Client: The target is a DRBM domain-containing protein from Oscillospiraceae: MLKEEIGKAAVRNSELTYYVYSSEQNSGICITQTKIESASGSVTGGHTRAVKLAQTLLRNLVFPDNLSEILDDYNLPDETVPKVET

The starting nanobody, numbered sequentially along its chain, is: DVQLVESGGGLVQAGGSLRVSCAASGRTSDLGAVGWFRQAPGKEREFVAAISWRGGITYYADSVKGRFTISRDSAKNTVYLQMNSLKPEDTAVYYCAAKDSRRGSRISRPETYDYWGQGTQVTVSS

A model of the two together, with the target as the first chain:
Amino acid sequence: MLKEEIGKAAVRNSELTYYVYSSEQNSGICITQTKIESASGSVTGGHTRAVKLAQTLLRNLVFPDNLSEILDDYNLPDETVPKVET
Amino acid sequence: DVQLVESGGGLVQAGGSLRVSCAASGRTSDLGAVGWFRQAPGKEREFVAAISWRGGITYYADSVKGRFTISRDSAKNTVYLQMNSLKPEDTAVYYCAAKDSRRGSRISRPETYDYWGQGTQVTVSS
Repeated sequence: MLKEEIGKAAVRNSELTYYVYSSEQNSGICITQTKIESASGSVTGGHTRAVKLAQTLLRNLVFPDNLSEILDDYNLPDETVPKVET
Repeated sequence: DVQLVESGGGLVQAGGSLRVSCAASGRTSDLGAVGWFRQAPGKEREFVAAISWRGGITYYADSVKGRFTISRDSAKNTVYLQMNSLKPEDTAVYYCAAKDSRRGSRISRPETYDYWGQGTQVTVSS
């Protein structure tokens, strides 16, 4: 599993780090808030799409506990369904 | 400090549409998100929708998904909530709220929001 750091941001009492992870078949995002919590989840549509979302999450300082709701809305149920950008 | 002013509320018949607005002023560069909450008489304040301040991320309560759309005018410090297919159950005072970008916790929890407007009444008649 390859894990790529997209960026870091300072927050009130800690630091957020945004990663994209990938394997041959899957790409995903991990958000870590140092010594507090982390969350991860798969992103459909490949590595480039996962990187773009992770950059948006970093720009908006999205915290781990909100990641699952975002992914539920972002992910496509089928490759033939038109993409919905967020 | 940030000041929030809601506008656009009113009376509308069921099935109708209404757009409410939230104008933000002051130190808005540090905002992380702006959201809408609503409160009907005798009920607790309920999450409706939120948008990331820099754009690209939106959140909706299940009860409004597909009917309400939150957006932000990037040229202005104004957030909109377009409410379609309105039901009498949507009747409430709608509050705009904003949270600091460096403060974590669930977007739907009102206690995580630092700034609040005074509210605008939306009444949906049957």

Consultant: Every structure and binding effect discussed here is a computed prediction, not a measurement.

Client: Say what R103->F in CDR3 does to the interaction with the target.

Consultant: It is predicted to loosen it greatly. The arginine only grazes the target's R12 and F63, yet with phenylalanine the model cannot place the binder reliably. Such light contacts don't explain the loss.

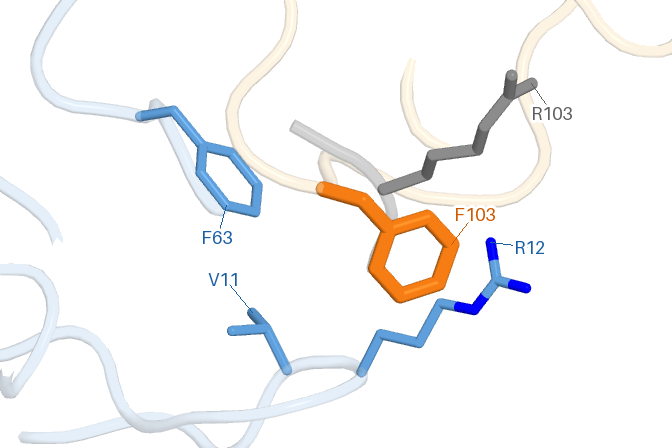
R103->F overlaid on the earlier pose near target V11, R12 and F63, with the old side chain gray, the new one orange and target residues blue. In every panel, a dashed line is a polar contact in that particular model; a bond that most other predictions lack is treated as absent in the text.

Client: Is R106->E, also in CDR3, tolerated without loss of affinity?

Consultant: No, predicted affinity falls sharply. The arginine lies against the target's D65 and hydrogen-bonds to it through both backbone and side chain. Glutamate yields no dependable pose, plausibly because it brings negative charge toward the target's acidic D65 and E69.

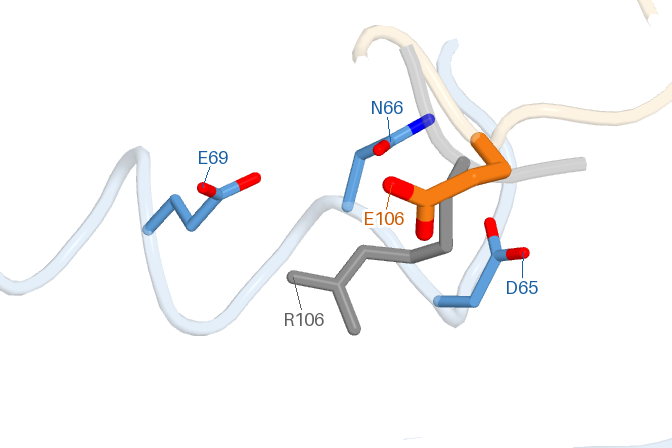
R106->E overlaid on the earlier pose beside target D65, N66 and E69.

Client: Briefly: Y59->M in CDR2 and binding?

Consultant: It impairs predicted binding. The tyrosine rests on the target's helical residues N66 and I70, while the mutant's placement is uncertain. A flexible methionine may cover that surface less well than a flat ring.

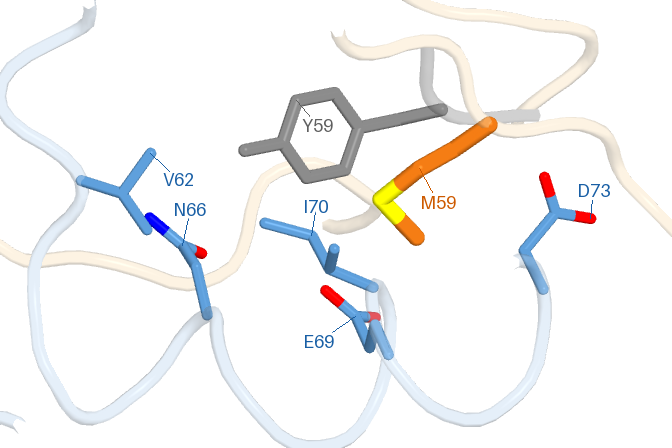
Y59->M with target N66, I70 and their neighbors.

Client: What does G104->R in CDR3 do to the interaction?

Consultant: It loosens the modelled interaction severely, and no convincing complex emerges. The glycine just brushes the target's F63. I infer that the loop has little room here, or needs a backbone shape that glycine adopts most easily.

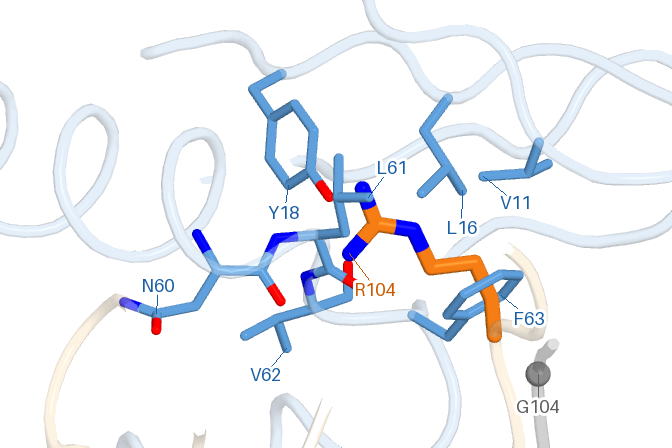
G104->R overlaid on the earlier pose near target L61, V62 and F63.

Client: Is R54->F in CDR2 tolerated?

Consultant: No, the prediction is that affinity is lost. The arginine leans on the target's R59 and hydrogen-bonds to its backbone. Phenylalanine has no side-chain donor for such a bond, which may be why the mutant finds no settled position.

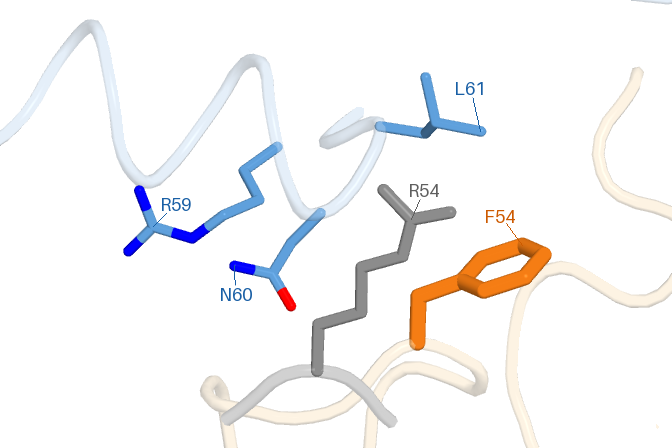
R54->F beside target R59, N60 and L61.

Client: Briefly: I107->T in CDR3?

Consultant: Computed binding is impaired, and the pose becomes doubtful. The isoleucine bonds to the target's N66 through its backbone, which threonine could do too, so the contact doesn't explain it. Perhaps the larger hydrophobic side chain supports the loop.

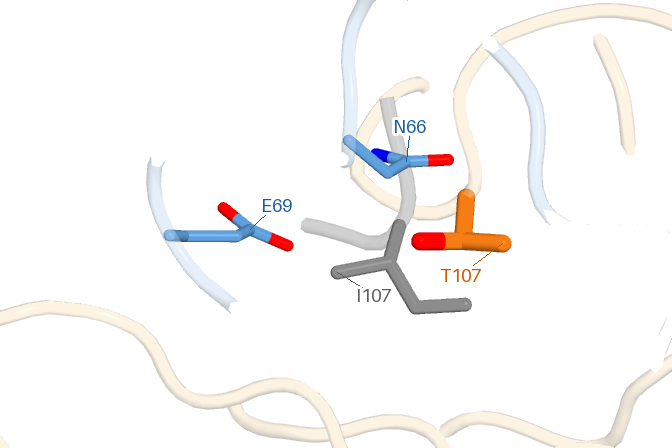
I107->T near target N66 and E69.

Client: Say what Y59->F/S101->F/I107->T does, spanning CDR2 and CDR3.

Consultant: The interaction is expected to loosen, with no trustworthy pose. Binder position 59 loses the hydroxyl from the ring covering target N66 and I70, and position 101 gains bulk where serine skims target L61 and F63. I107->T is unfavorable alone, so neither phenylalanine can be judged separately.

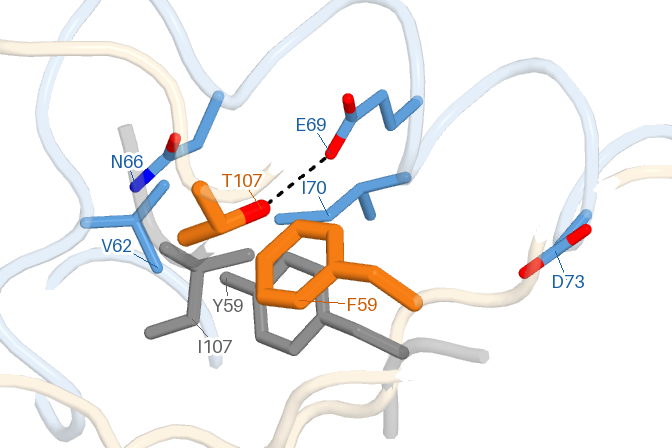
Y59->F/I107->T with target N66, E69 and I70.

Client: Is G56->R in CDR2 tolerated without loss of affinity?

Consultant: No, modelled affinity drops. The glycine makes only glancing contact with the target's T56 and T86, and the mutant cannot be positioned with confidence. Arginine might disturb the turn or sit poorly near the target's positive R59.

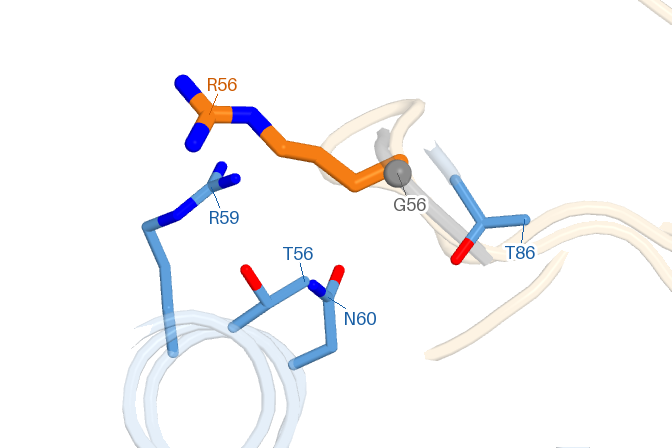
G56->R overlaid on the earlier pose near target T56, R59, N60 and T86.

Client: Briefly: G104->V and binding?

Consultant: It impairs predicted binding heavily, again leaving the pose unresolved. A compact hydrophobic residue near the target's F63 fares as poorly as a long charged one, suggesting that this CDR3 position needs glycine's small size or backbone freedom.

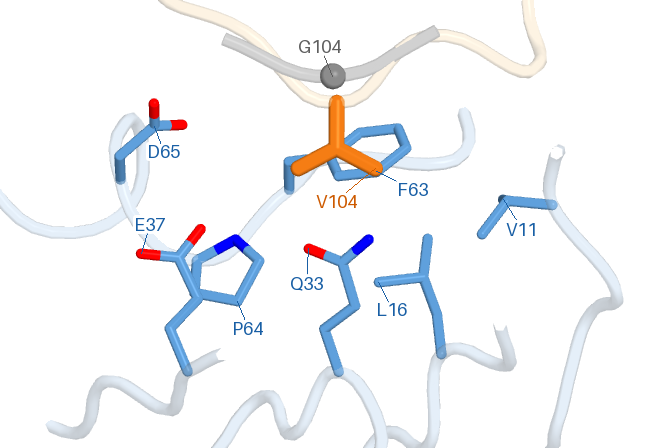
G104->V overlaid on the earlier pose near target F63, P64 and D65.

Client: What does G104->S/R106->L/I107->D, all in CDR3, do to the interaction?

Consultant: It loosens it greatly in the prediction, and no clear binding arrangement remains. The mutant replaces the glycine near target F63, removes the positive side chain on target D65, and puts an acid where the backbone meets target N66. Each is a plausible liability, but their shares are unknown.

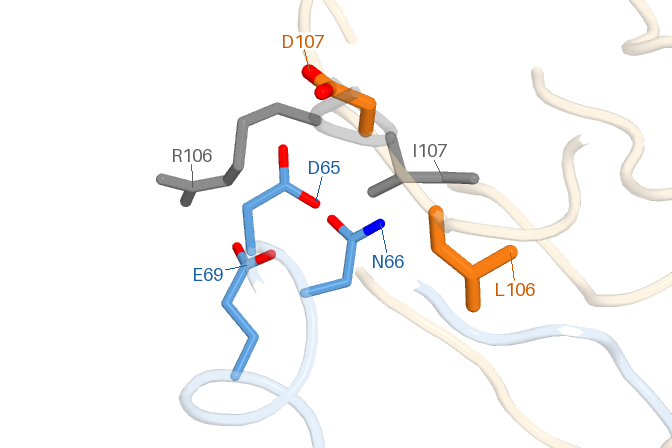
R106->L/I107->D overlaid on the earlier pose beside target D65, N66 and E69.

Client: Is S52->I/G104->S/I107->T tolerated?

Consultant: No, much of the expected affinity is lost, along with any reliable pose. In CDR2, the serine touches and hydrogen-bonds to the target's N60, a bond that isoleucine's side chain cannot make. The loss exceeds that of I107->T alone, implicating one or both of the other mutations.

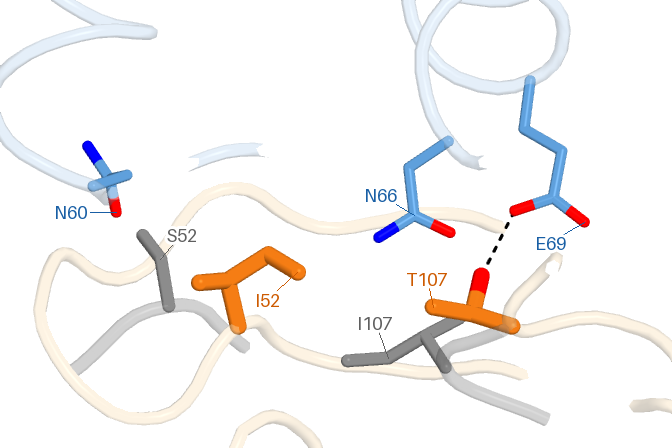
S52->I/I107->T with target N60, N66 and E69.

Client: Briefly: S105->G in CDR3 and binding?

Consultant: It improves predicted binding, and this mutant replaces the starting design as the incumbent. The serine's backbone hydrogen-bonds to the target's N66. Glycine keeps that bond and adds one to the target's D65, possibly because the loop can settle closer without a side chain.

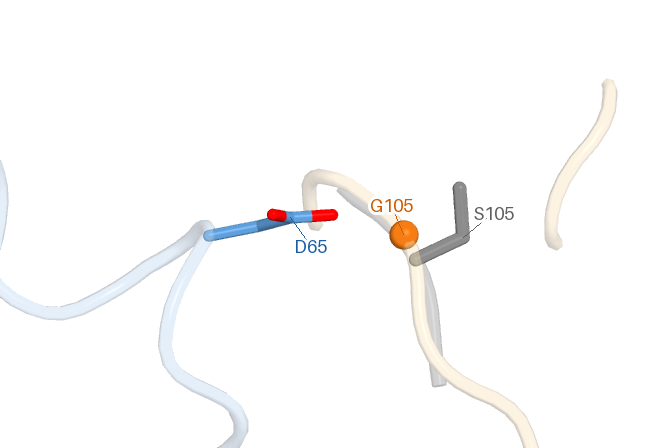
S105->G beside target D65.

Client: Say what D100->L in CDR3 does on that background.

Consultant: It loosens the computed interaction drastically. The aspartate has only marginal contact with the target's R12, but with leucine the model reaches no firm placement. The acid may attract that arginine or help organize the binder's own loop.

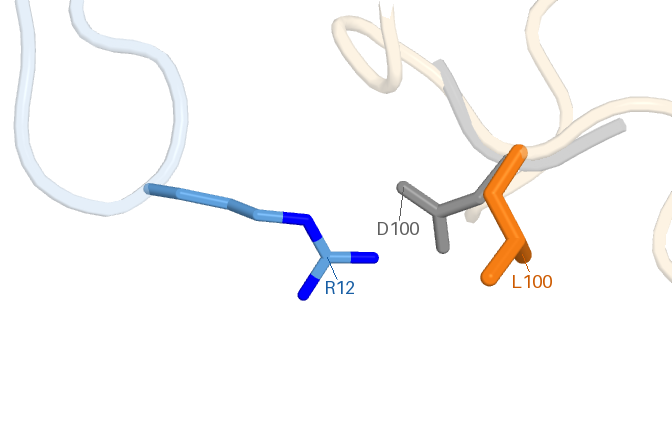
D100->L overlaid on the earlier pose near target R12.

Client: Is D100->N tolerated instead?

Consultant: No, the predicted loss is again large and the pose uncertain. Asparagine keeps roughly the aspartate's shape and remains polar, but is neutral. Together with leucine, it suggests that the negative charge matters, though not necessarily through the faint contact with target R12.

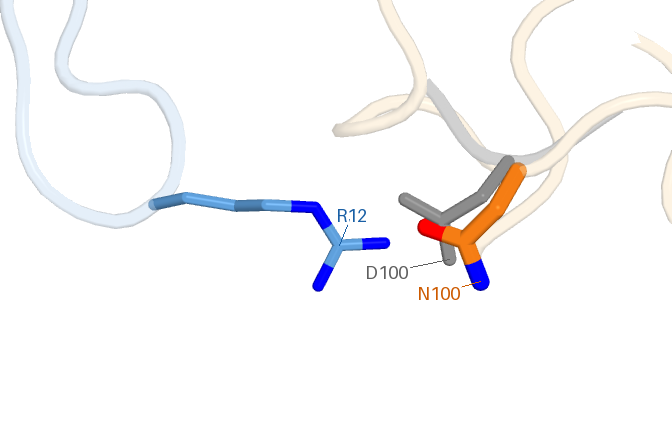
D100->N overlaid on the earlier pose near target R12.

Client: Briefly: R54->K in CDR2?

Consultant: Modelled binding improves, making this the incumbent, with S105->G retained. The arginine's hydrogen bond to the backbone of target R59 gives way to lysine resting against that residue and bonding to target N60 through its own backbone. So the original bond is dispensable. Given the phenylalanine result, a flexible, positive side chain seems to suit this spot.

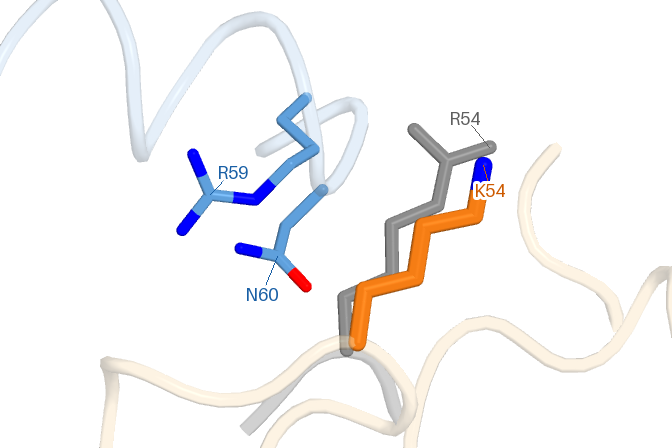
R54->K beside target R59 and N60, with the old binder overlaid on the new pose.

Client: What does S52->G/R102->M/R106->K do to the interaction?

Consultant: It is predicted to tighten it, and all three mutations join the incumbent. In CDR2, glycine gives up the serine's hydrogen bond and hardly reaches target N60. However, the binder's W53 gains a backbone bond to N60, while its K54 gains a backbone bond to target R59 and now lies against N60.

In CDR3, methionine extends the arginine's contact with target V11 to R12 as well, perhaps helped by removing a like charge. In the preceding incumbent, R106 forms a salt bridge with target E69. Lysine loses it, but stays against target D65 and hydrogen-bonds to it. No single mutation can take the credit.

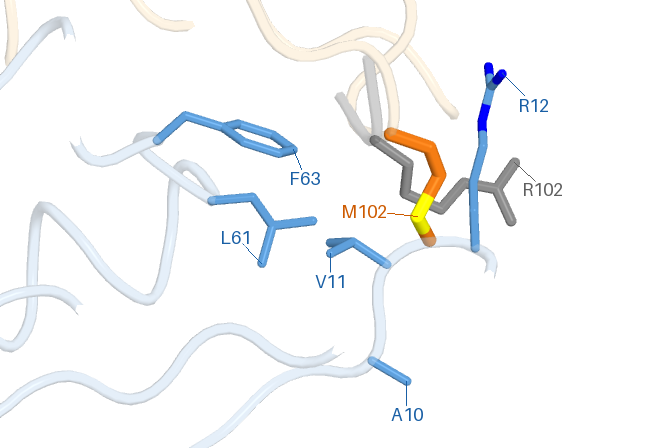
R102->M with target V11, R12 and their neighbors.

Client: Is G105->M in CDR3 tolerated without loss of affinity?

Consultant: No, expected affinity drops steeply. The incumbent's glycine bonds through its backbone to the target's N66, whereas methionine leaves no credible pose. A long side chain probably hinders the loop's close approach.

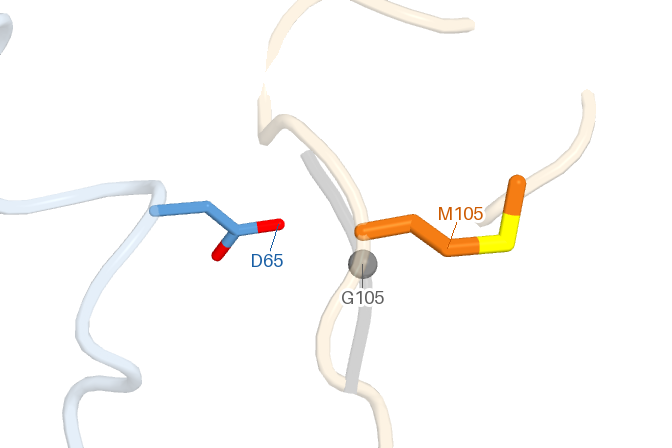
G105->M beside target D65.

Client: Briefly: G105->L and binding?

Consultant: It impairs predicted binding severely. The backbone bond to target N66 survives, so that contact doesn't explain the loss. With glycine ahead of serine, and both bulky residues far behind glycine, small size appears to matter here.

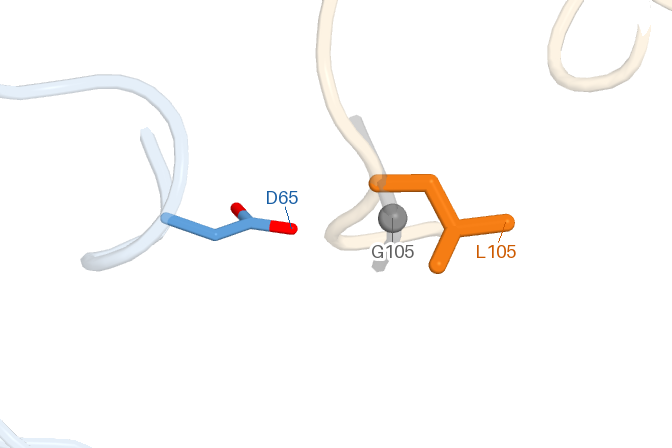
G105->L beside target D65.

Client: Which design is best overall?

Consultant: The incumbent carrying S52->G/R54->K/R102->M/S105->G/R106->K. It is predicted to bind far better than the start, with a confidently modelled interface.

Its sequence is: DVQLVESGGGLVQAGGSLRVSCAASGRTSDLGAVGWFRQAPGKEREFVAAIGWKGGITYYADSVKGRFTISRDSAKNTVYLQMNSLKPEDTAVYYCAAKDSMRGGKISRPETYDYWGQGTQVTVSS

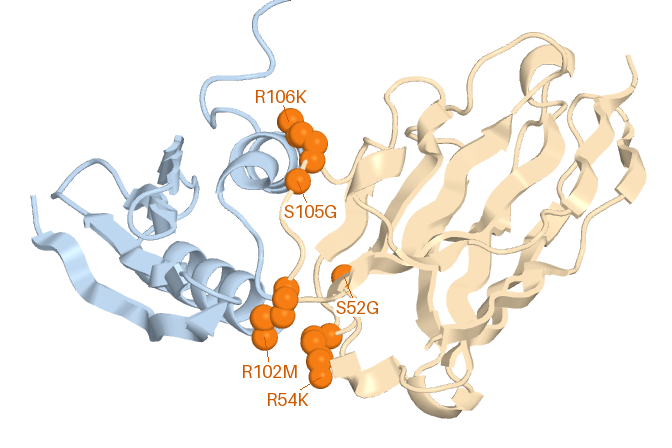
The whole final complex, with the target pale blue, the binder pale orange and side chains that differ from the start as orange spheres.

Client: What does this target want from a binder?

Consultant: The predictions favor close backbone contact from two loops. In CDR2, the backbones of W53, K54 and G55 hydrogen-bond to target N60, the latter two also to target R59. Lysine is preferred at binder position 54, and glycine at 52 works in combination. The binder's I57 covers target T56, L57, N60 and I70, and its Y59 covers target N66 and I70, suggesting a need for hydrophobic and aromatic side chains there. Framework K65 supplies a positive partner for target D73.

In CDR3, the backbones of G105, K106 and I107 engage target D65 and N66. The predictions favor glycine at binder position 105, a positive side chain at 106 and isoleucine over threonine at 107, while M102 lies on target V11 and R12.

They argue against bulk at binder positions 56, 104 and 105, an acid at 106, phenylalanine at 54 or 103, methionine at 59 and neutralizing D100. Even where the binder scarcely touches the target, as at D100, R103 and G104, they favor keeping the starting residue.